The target is the POTRA domain of TP_0326, a putative outer membrane protein assembly factor from Treponema pallidum.

Target sequence: PSVKGIKMVGNSQIRSGDLLSKILLKKGDIYNEVKMKVDQESLRRHYLDQGYAAVKISCEAKTEAGGVVVQFTIQEG

Starting nanobody, numbered sequentially along the chain: QLQLVESGGGLVQPGGSLRLSCEASGFISGLVVEGWYRQAPGKQRELVAFIFFGSFTYYADSVKGRFTISRDNAKNTVYLQMNSLRPEDTAIYYCAASYDKDVFNMQYWGKGTPVTVSS

The two are predicted to dock like this:
Amino acid sequence: PSVKGIKMVGNSQIRSGDLLSKILLKKGDIYNEVKMKVDQESLRRHYLDQGYAAVKISCEAKTEAGGVVVQFTIQEG
Amino acid sequence: QLQLVESGGGLVQPGGSLRLSCEASGFISGLVVEGWYRQAPGKQRELVAFIFFGSFTYYADSVKGRFTISRDNAKNTVYLQMNSLRPEDTAIYYCAASYDKDVFNMQYWGKGTPVTVSS
Repeated sequence: PSVKGIKMVGNSQIRSGDLLSKILLKKGDIYNEVKMKVDQESLRRHYLDQGYAAVKISCEAKTEAGGVVVQFTIQEG
Repeated sequence: QLQLVESGGGLVQPGGSLRLSCEASGFISGLVVEGWYRQAPGKQRELVAFIFFGSFTYYADSVKGRFTISRDNAKNTVYLQMNSLRPEDTAIYYCAASYDKDVFNMQYWGKGTPVTVSS
């Protein structure tokens, strides 16, 4: 299935655009769970590099008509 | 330039164990992902395991619970501990590393170390 969209939730200290620039998945790509997990870790690393030692990130892919929506949920700490 | 040298392959009986090593030399700073891939005769190369940012690990379903990837930062060496080996694990095992996050397009590859699991 294709990636229909990518959502960032819970990021108040780092803009969604900046976070999107750090990940491999793009809208229109074929969905790949390994890439999603790599992207989760990339986002965690980005927050750690900015001093957010307690950041917690989860991810999920929700099936929708026309593909999947990938959501990263961020607790910045 | 980054160089990767694998060792530890060989012939082993089913149920046995091997530990593969991949020593990195050259420009190490900034590596994002290191991993192990394998290619059996007549098959495409497949991801076995990787370690991301030196801490996050991922395993292919076929090897979960049997293989463990780890890194010795002082030696710039990545290990693949392979336990409970099966004939279907027979392959050439390649170490790979990248400064890029894309584990499906790794930038640097070793020459490979053959592993044969046979009685």

All structures and binding outcomes here are predicted, and none is measured.

Round 1 makes Phe52Tyr and Ser55Tyr in the binder's CDR2. The parent, meaning the best design so far, has no reliable pose from which to read contacts. With these changes, predicted binding about matches the parent's, and they are dropped. The two tyrosines leave the pose unresolved.

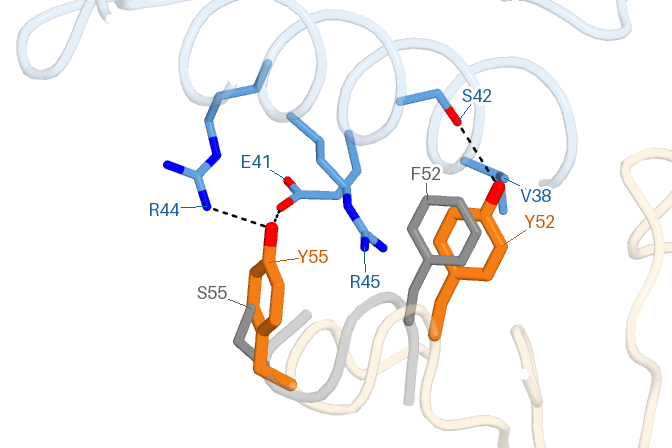
Phe52Tyr and Ser55Tyr, with old side chains gray, new ones orange, and target Val38, Glu41 and Arg45 blue. Only one of the repeated predictions is pictured each time, with dashes for its possible hydrogen bonds; some don't hold up in repeat predictions, and the text doesn't count them.

Round 2 tries Glu34Asp in CDR1 and Ser55Thr, again with no old contacts to assign. The predicted change in binding is negligible, so the parent stays. Neither new side chain settles against the target.

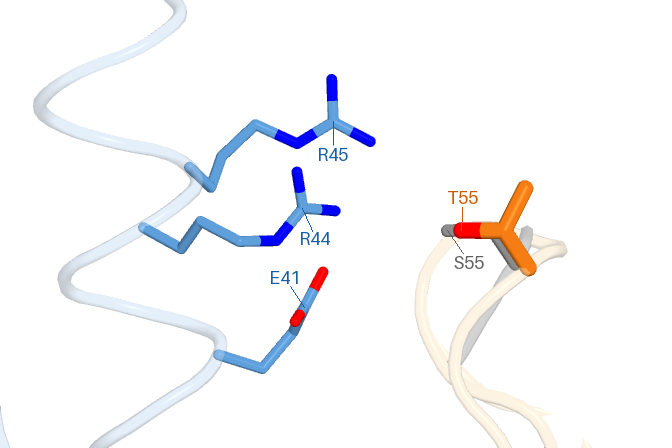
Ser55Thr with target Glu41, Arg44 and Arg45.

Round 3 makes Lys101Arg and Phe104Tyr in CDR3 of the same unplaced parent. The pair lowers predicted affinity. There is still no dependable pose, so contacts cannot explain why.

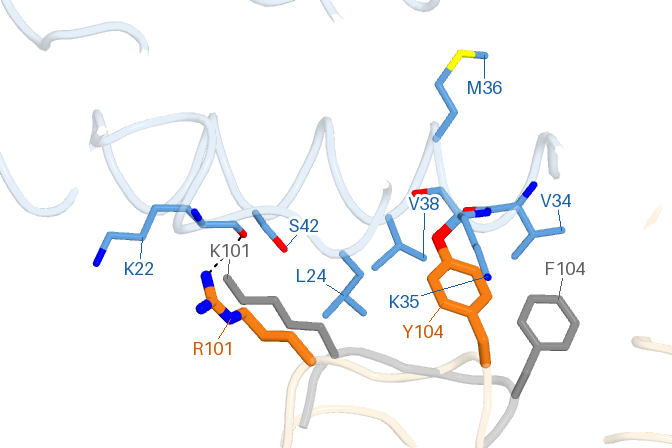
Lys101Arg and Phe104Tyr with target Leu24, Val34, Lys35 and Val38.

Round 4 combines Phe52Leu, Thr57Ile and Lys101Thr, whose old contacts are likewise undefined. With these changes, the parent is far outperformed in predicted binding, and all three carry forward. A pose emerges: binder Leu52 rests on Val38 and Glu41 of a target helix, Thr101 grazes target Leu24, Val38 and Ser42, and Ile57 has no stable partner. Leucine may fit the helix better than an aromatic ring, though this round alone cannot assign credit.

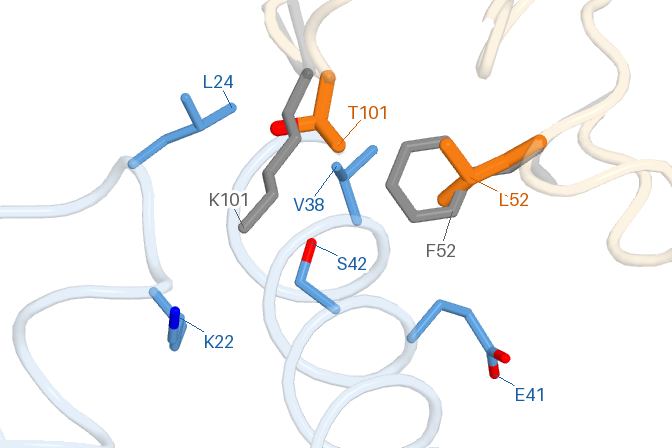
Phe52Leu and Lys101Thr with target Leu24, Val38, Glu41 and Ser42.

Round 5 applies Ile57Thr and Thr101Lys, reverting the partnerless isoleucine and the grazing threonine. The computed effect on binding is a decrease. Thr57 stays unengaged, yet Lys101 lies against target Leu24, Val38 and Ser42 and hydrogen-bonds to Ser42 and the Lys22 backbone. Confining a flexible, charged lysine may cost more than those bonds return, but position 57 could also matter. This variant holds a pose while differing from the start only by Leu52, suggesting that the leucine establishes it.

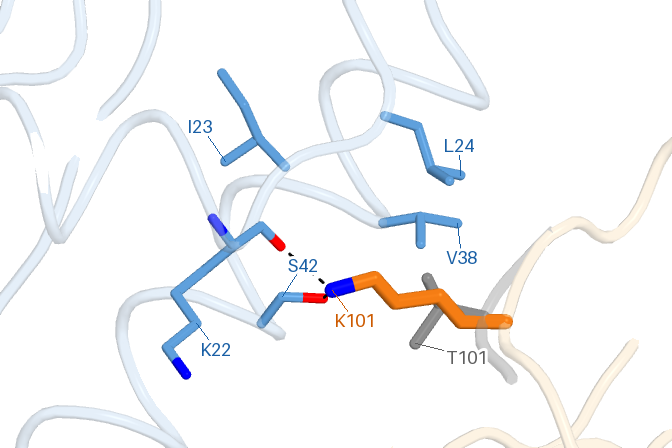
Thr101Lys with target Lys22, Leu24, Val38 and Ser42.

Round 6 makes Phe53Asp, Phe56Tyr and Phe104Asn. In the parent, Phe53 covers target Glu41, Ser42 and Arg45, Phe56 meets target Glu41, and Phe104 lies on target Asn32, Val34 and Lys35. The changes sharply lower predicted affinity. No reliable pose remains, perhaps because small polar groups cannot replace the broad packing faces of the rings.

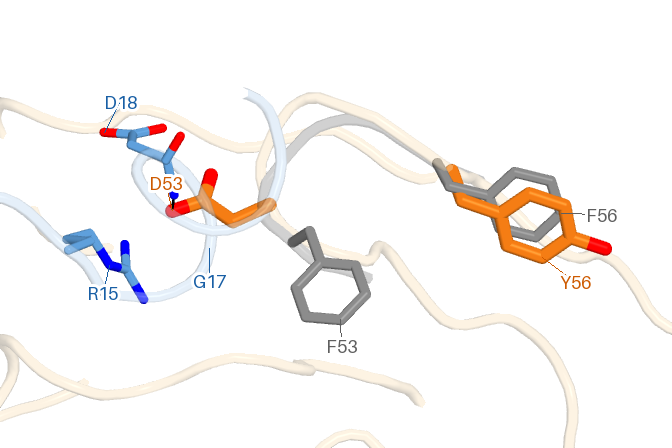
Phe53Asp and Phe56Tyr, with the parent overlaid on the new pose, and target Arg15, Gly17 and Asp18.

Round 7 applies Phe53Tyr and Phe56His to the two rings on target Glu41. If these go in, the parent is expected to be by far the better binder. The pose becomes uncertain although both residues remain aromatic, which suggests that at least one site tolerates added polarity poorly.

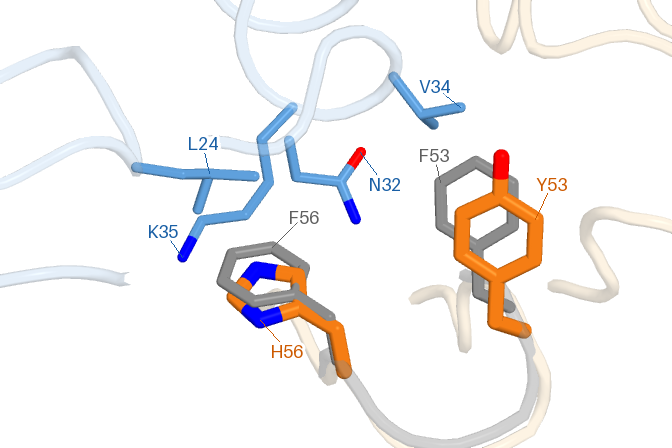
Phe53Tyr and Phe56His, with the parent overlaid on the new pose, and target Leu24, Asn32, Val34 and Lys35.

Round 8 pairs Thr101Leu, at the light contact with target Leu24, Val38 and Ser42, with Phe104Asp, at the ring on target Asn32, Val34 and Lys35. Modelled binding shows a large decrease. Leu101 packs against target Leu24 and Val38, while Asp104 hydrogen-bonds to target Asn32 and forms a salt bridge with Lys35, but misses Val34. These polar bonds probably do not repay the lost hydrophobic cover, though the leucine may share the blame.

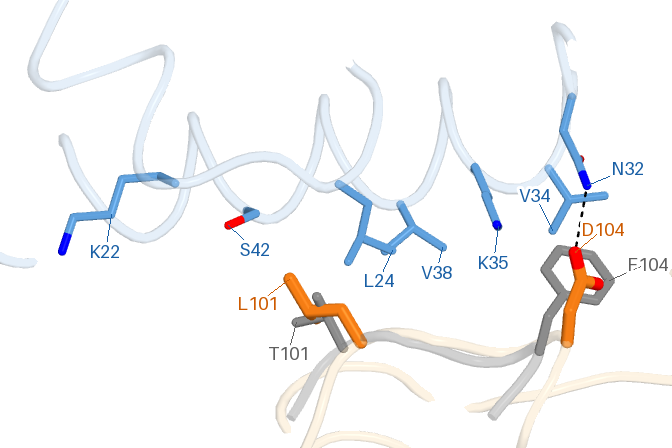
Thr101Leu and Phe104Asp with target Leu24, Asn32, Lys35 and Val38.

Round 9 makes Phe50Ala and Thr101His. Binder Phe50 sits on target Val34 and Val38, and Thr101 has its usual light contacts. Together the changes greatly lower predicted affinity. His101 packs more closely and hydrogen-bonds to target Asp39, but Ala50 loses contact and binder Leu52 leaves target Glu41. Uncovering the two valines is a likely cost.

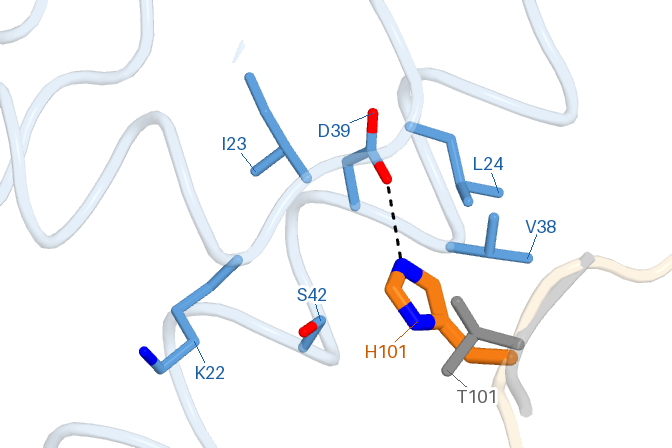
Thr101His with target Leu24, Val38, Asp39 and Ser42.

Round 10 tries Ser55Thr and Tyr99Arg, where neither old residue holds a target contact. With both, the parent is slightly outperformed in predicted binding, and the variant replaces it. Thr55 brushes target Arg45, while Arg99 finds no partner. That touch may help, but it is a thin explanation, and Ser55Thr was also part of the neutral round 2.

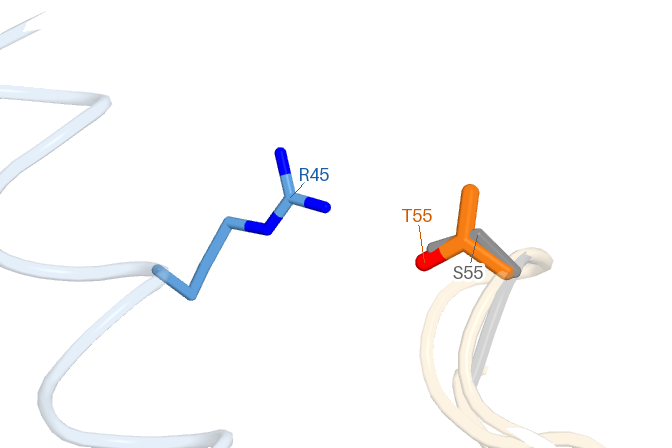
Ser55Thr with target Arg45.

Round 11 makes Leu52Met, Phe53Arg and Asp102Lys. On the target, the leucine touches Val38 and Glu41, the phenylalanine Glu41, Ser42 and Arg45, and the aspartate Leu24. The predicted result is a large drop in binding. The binder can no longer be placed reliably, possibly because packing is lost and a positive charge arrives near target Arg45.

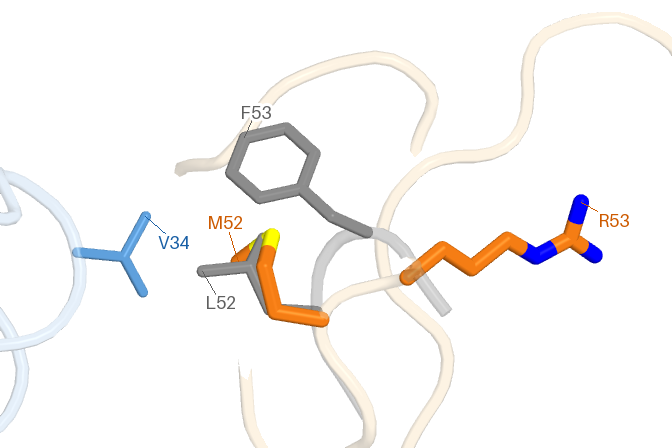
Leu52Met and Phe53Arg, with the parent overlaid on the new pose, and target Val34.

Round 12 combines Leu31Ile, Glu34Asp and Phe104Ala. Of the old residues only Phe104 engages the target, at Asn32, Val34 and Lys35. The set lowers computed affinity. None of the new residues makes a lasting contact, and binder Val103 slips off target Val38. Losing the ring is the likeliest cause, consistent with rounds 6 and 8.

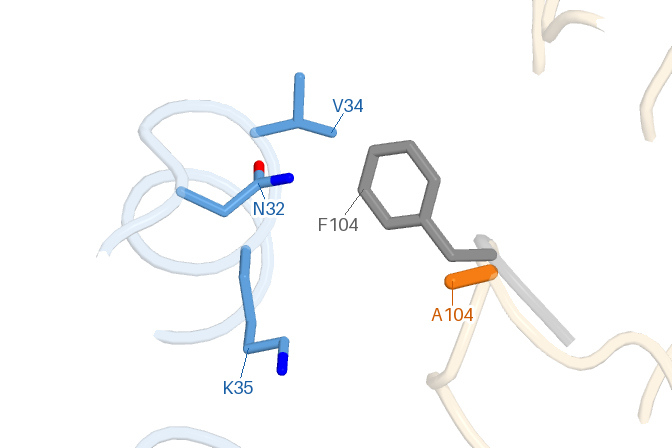
Phe104Ala with target Asn32, Val34 and Lys35.

Round 13 makes Tyr58Val and Val103Ile, at residues resting on target Val34 and Val38 respectively. If they go ahead, the parent is predicted to bind far better than the variant. Val58 still reaches target Val34 and Ile103 touches both valines, but binder Phe53 loses target Ser42 and binder Phe104 loses target Val34. Binder Lys64 also nears the like-charged target Lys37. Despite some new packing elsewhere, the changes seem to shift the interface unfavorably.

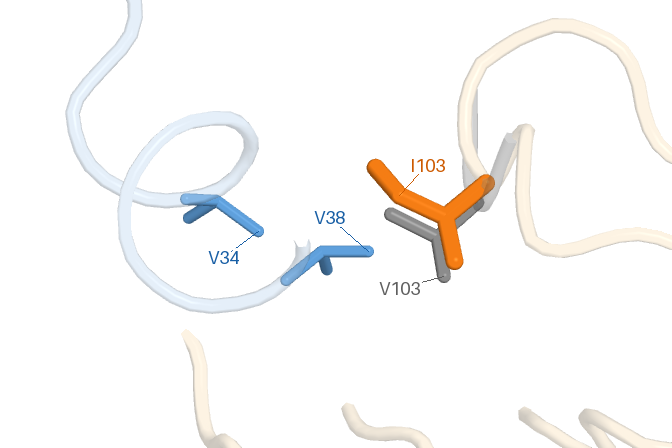
Val103Ile with target Val34 and Val38.

Round 14 tries Glu34Asp and Gln107Asp, at binder positions without stable target contacts. Predicted binding is essentially unchanged, and the parent stays. Neither aspartate engages the target. Binder Val103 loses target Val38, so that contact may be dispensable.

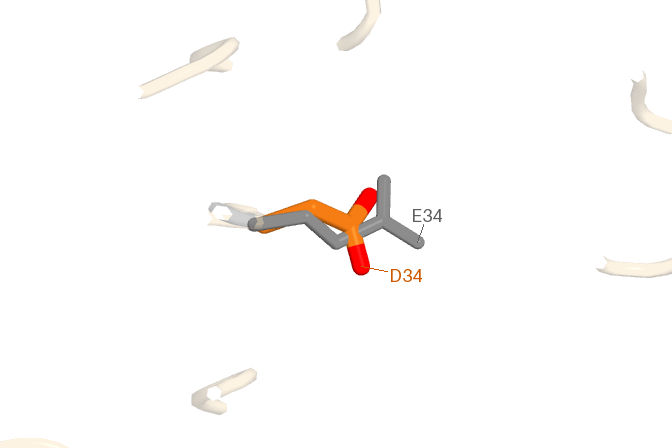
Glu34Asp, with no target residue close enough to draw.

Round 15 makes Leu31Ile and Asp100Gly, also at residues with no lasting target partner. The pair slightly raises predicted affinity and joins the parent. Neither new residue holds a contact, so the interface does not explain the gain, although glycine might let CDR3 settle more easily.

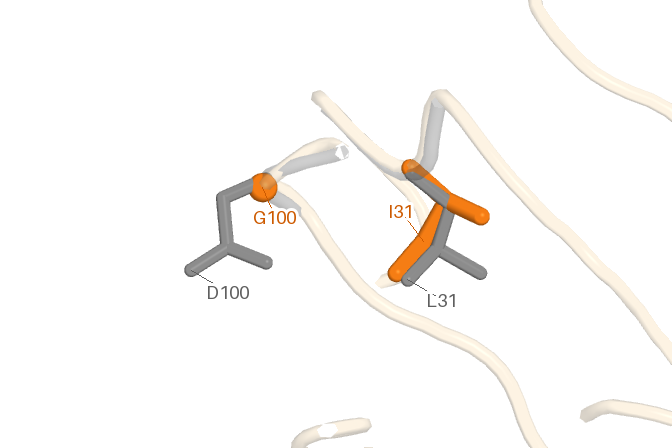
Leu31Ile and Asp100Gly, with no target residue close enough to draw.

Round 16 applies Phe50Thr and Leu52Ile, where the phenylalanine covers target Val34 and Val38 and the leucine meets target Val38 and Glu41. With these changes, the parent remains much the better predicted binder. Thr50 has no stable contact and Ile52 keeps only target Val38, although binder Thr55 gains a hydrogen bond to target Arg44. As in round 9, a new polar bond appears unable to offset lost packing.

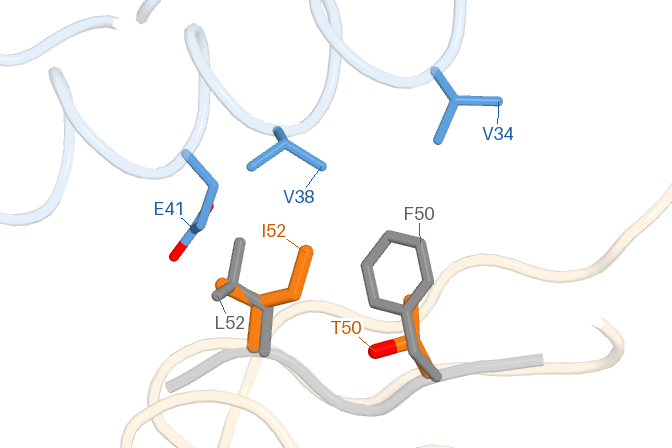
Phe50Thr and Leu52Ile with target Val34, Val38 and Glu41.

Round 17 makes Thr55Tyr and Tyr58Arg. In the parent, Thr55 brushes target Arg45 and Tyr58 lies on target Val34 and Lys37. The modelled effect is weaker binding. Tyr55 packs against and hydrogen-bonds to target Glu41, but Arg58 finds no partner and binder Val103 leaves target Val38. Trading a ring for a positive charge near target Lys37 plausibly outweighs the new bond.

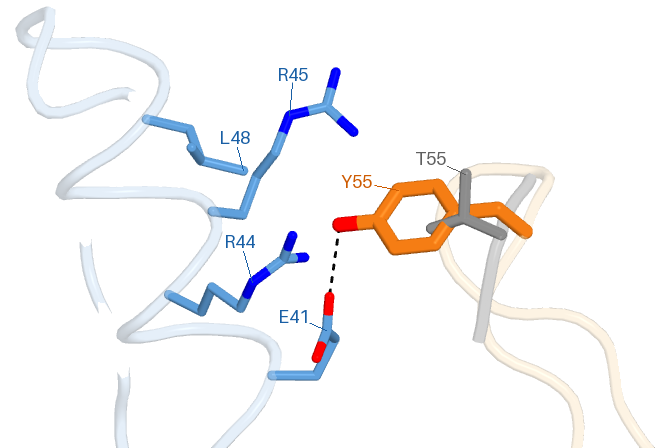
Thr55Tyr with target Glu41, Arg44, Arg45 and Leu48.

The best design is the one from round 15, carrying Leu31Ile, Phe52Leu, Ser55Thr, Thr57Ile, Tyr99Arg, Asp100Gly and Lys101Thr. It has a confidently modelled interface and is predicted to bind far better than the start.

Final sequence: QLQLVESGGGLVQPGGSLRLSCEASGFISGIVVEGWYRQAPGKQRELVAFILFGTFIYYADSVKGRFTISRDNAKNTVYLQMNSLRPEDTAIYYCAASRGTDVFNMQYWGKGTPVTVSS

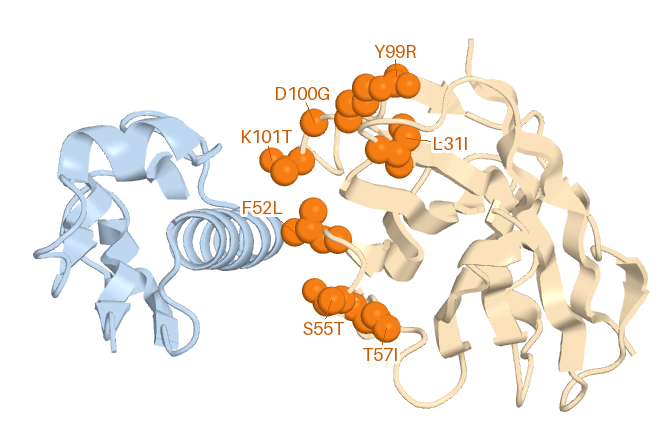
The final complex, with the target pale blue, the binder pale orange and side chains that differ from the start as orange spheres.

The predictions favor a binder that lays hydrophobic side chains along the target's helical face from Val34 to Arg45. In CDR2, Phe50 covers target Val34 and Val38, Leu52 spans target Val38 and Glu41, and Tyr58 rests on target Val34 and Lys37. Binder Phe53 and Phe56 supply nonpolar rings around target Glu41, even though that patch is charged. In CDR3, Phe104 covers target Asn32, Val34 and Lys35, Val103 meets target Val38, and Asp102 touches target Leu24. A small threonine suffices at binder positions 55 and 101.

The predictions disfavor shrinking the contact rings or making them more polar, and designs with an aromatic residue at binder position 52 or a larger one at 101 fare poorly. Because the changes come in groups, most of these single-position preferences are inferences. The recurring pattern to avoid is giving up hydrophobic packing in exchange for a hydrogen bond or salt bridge.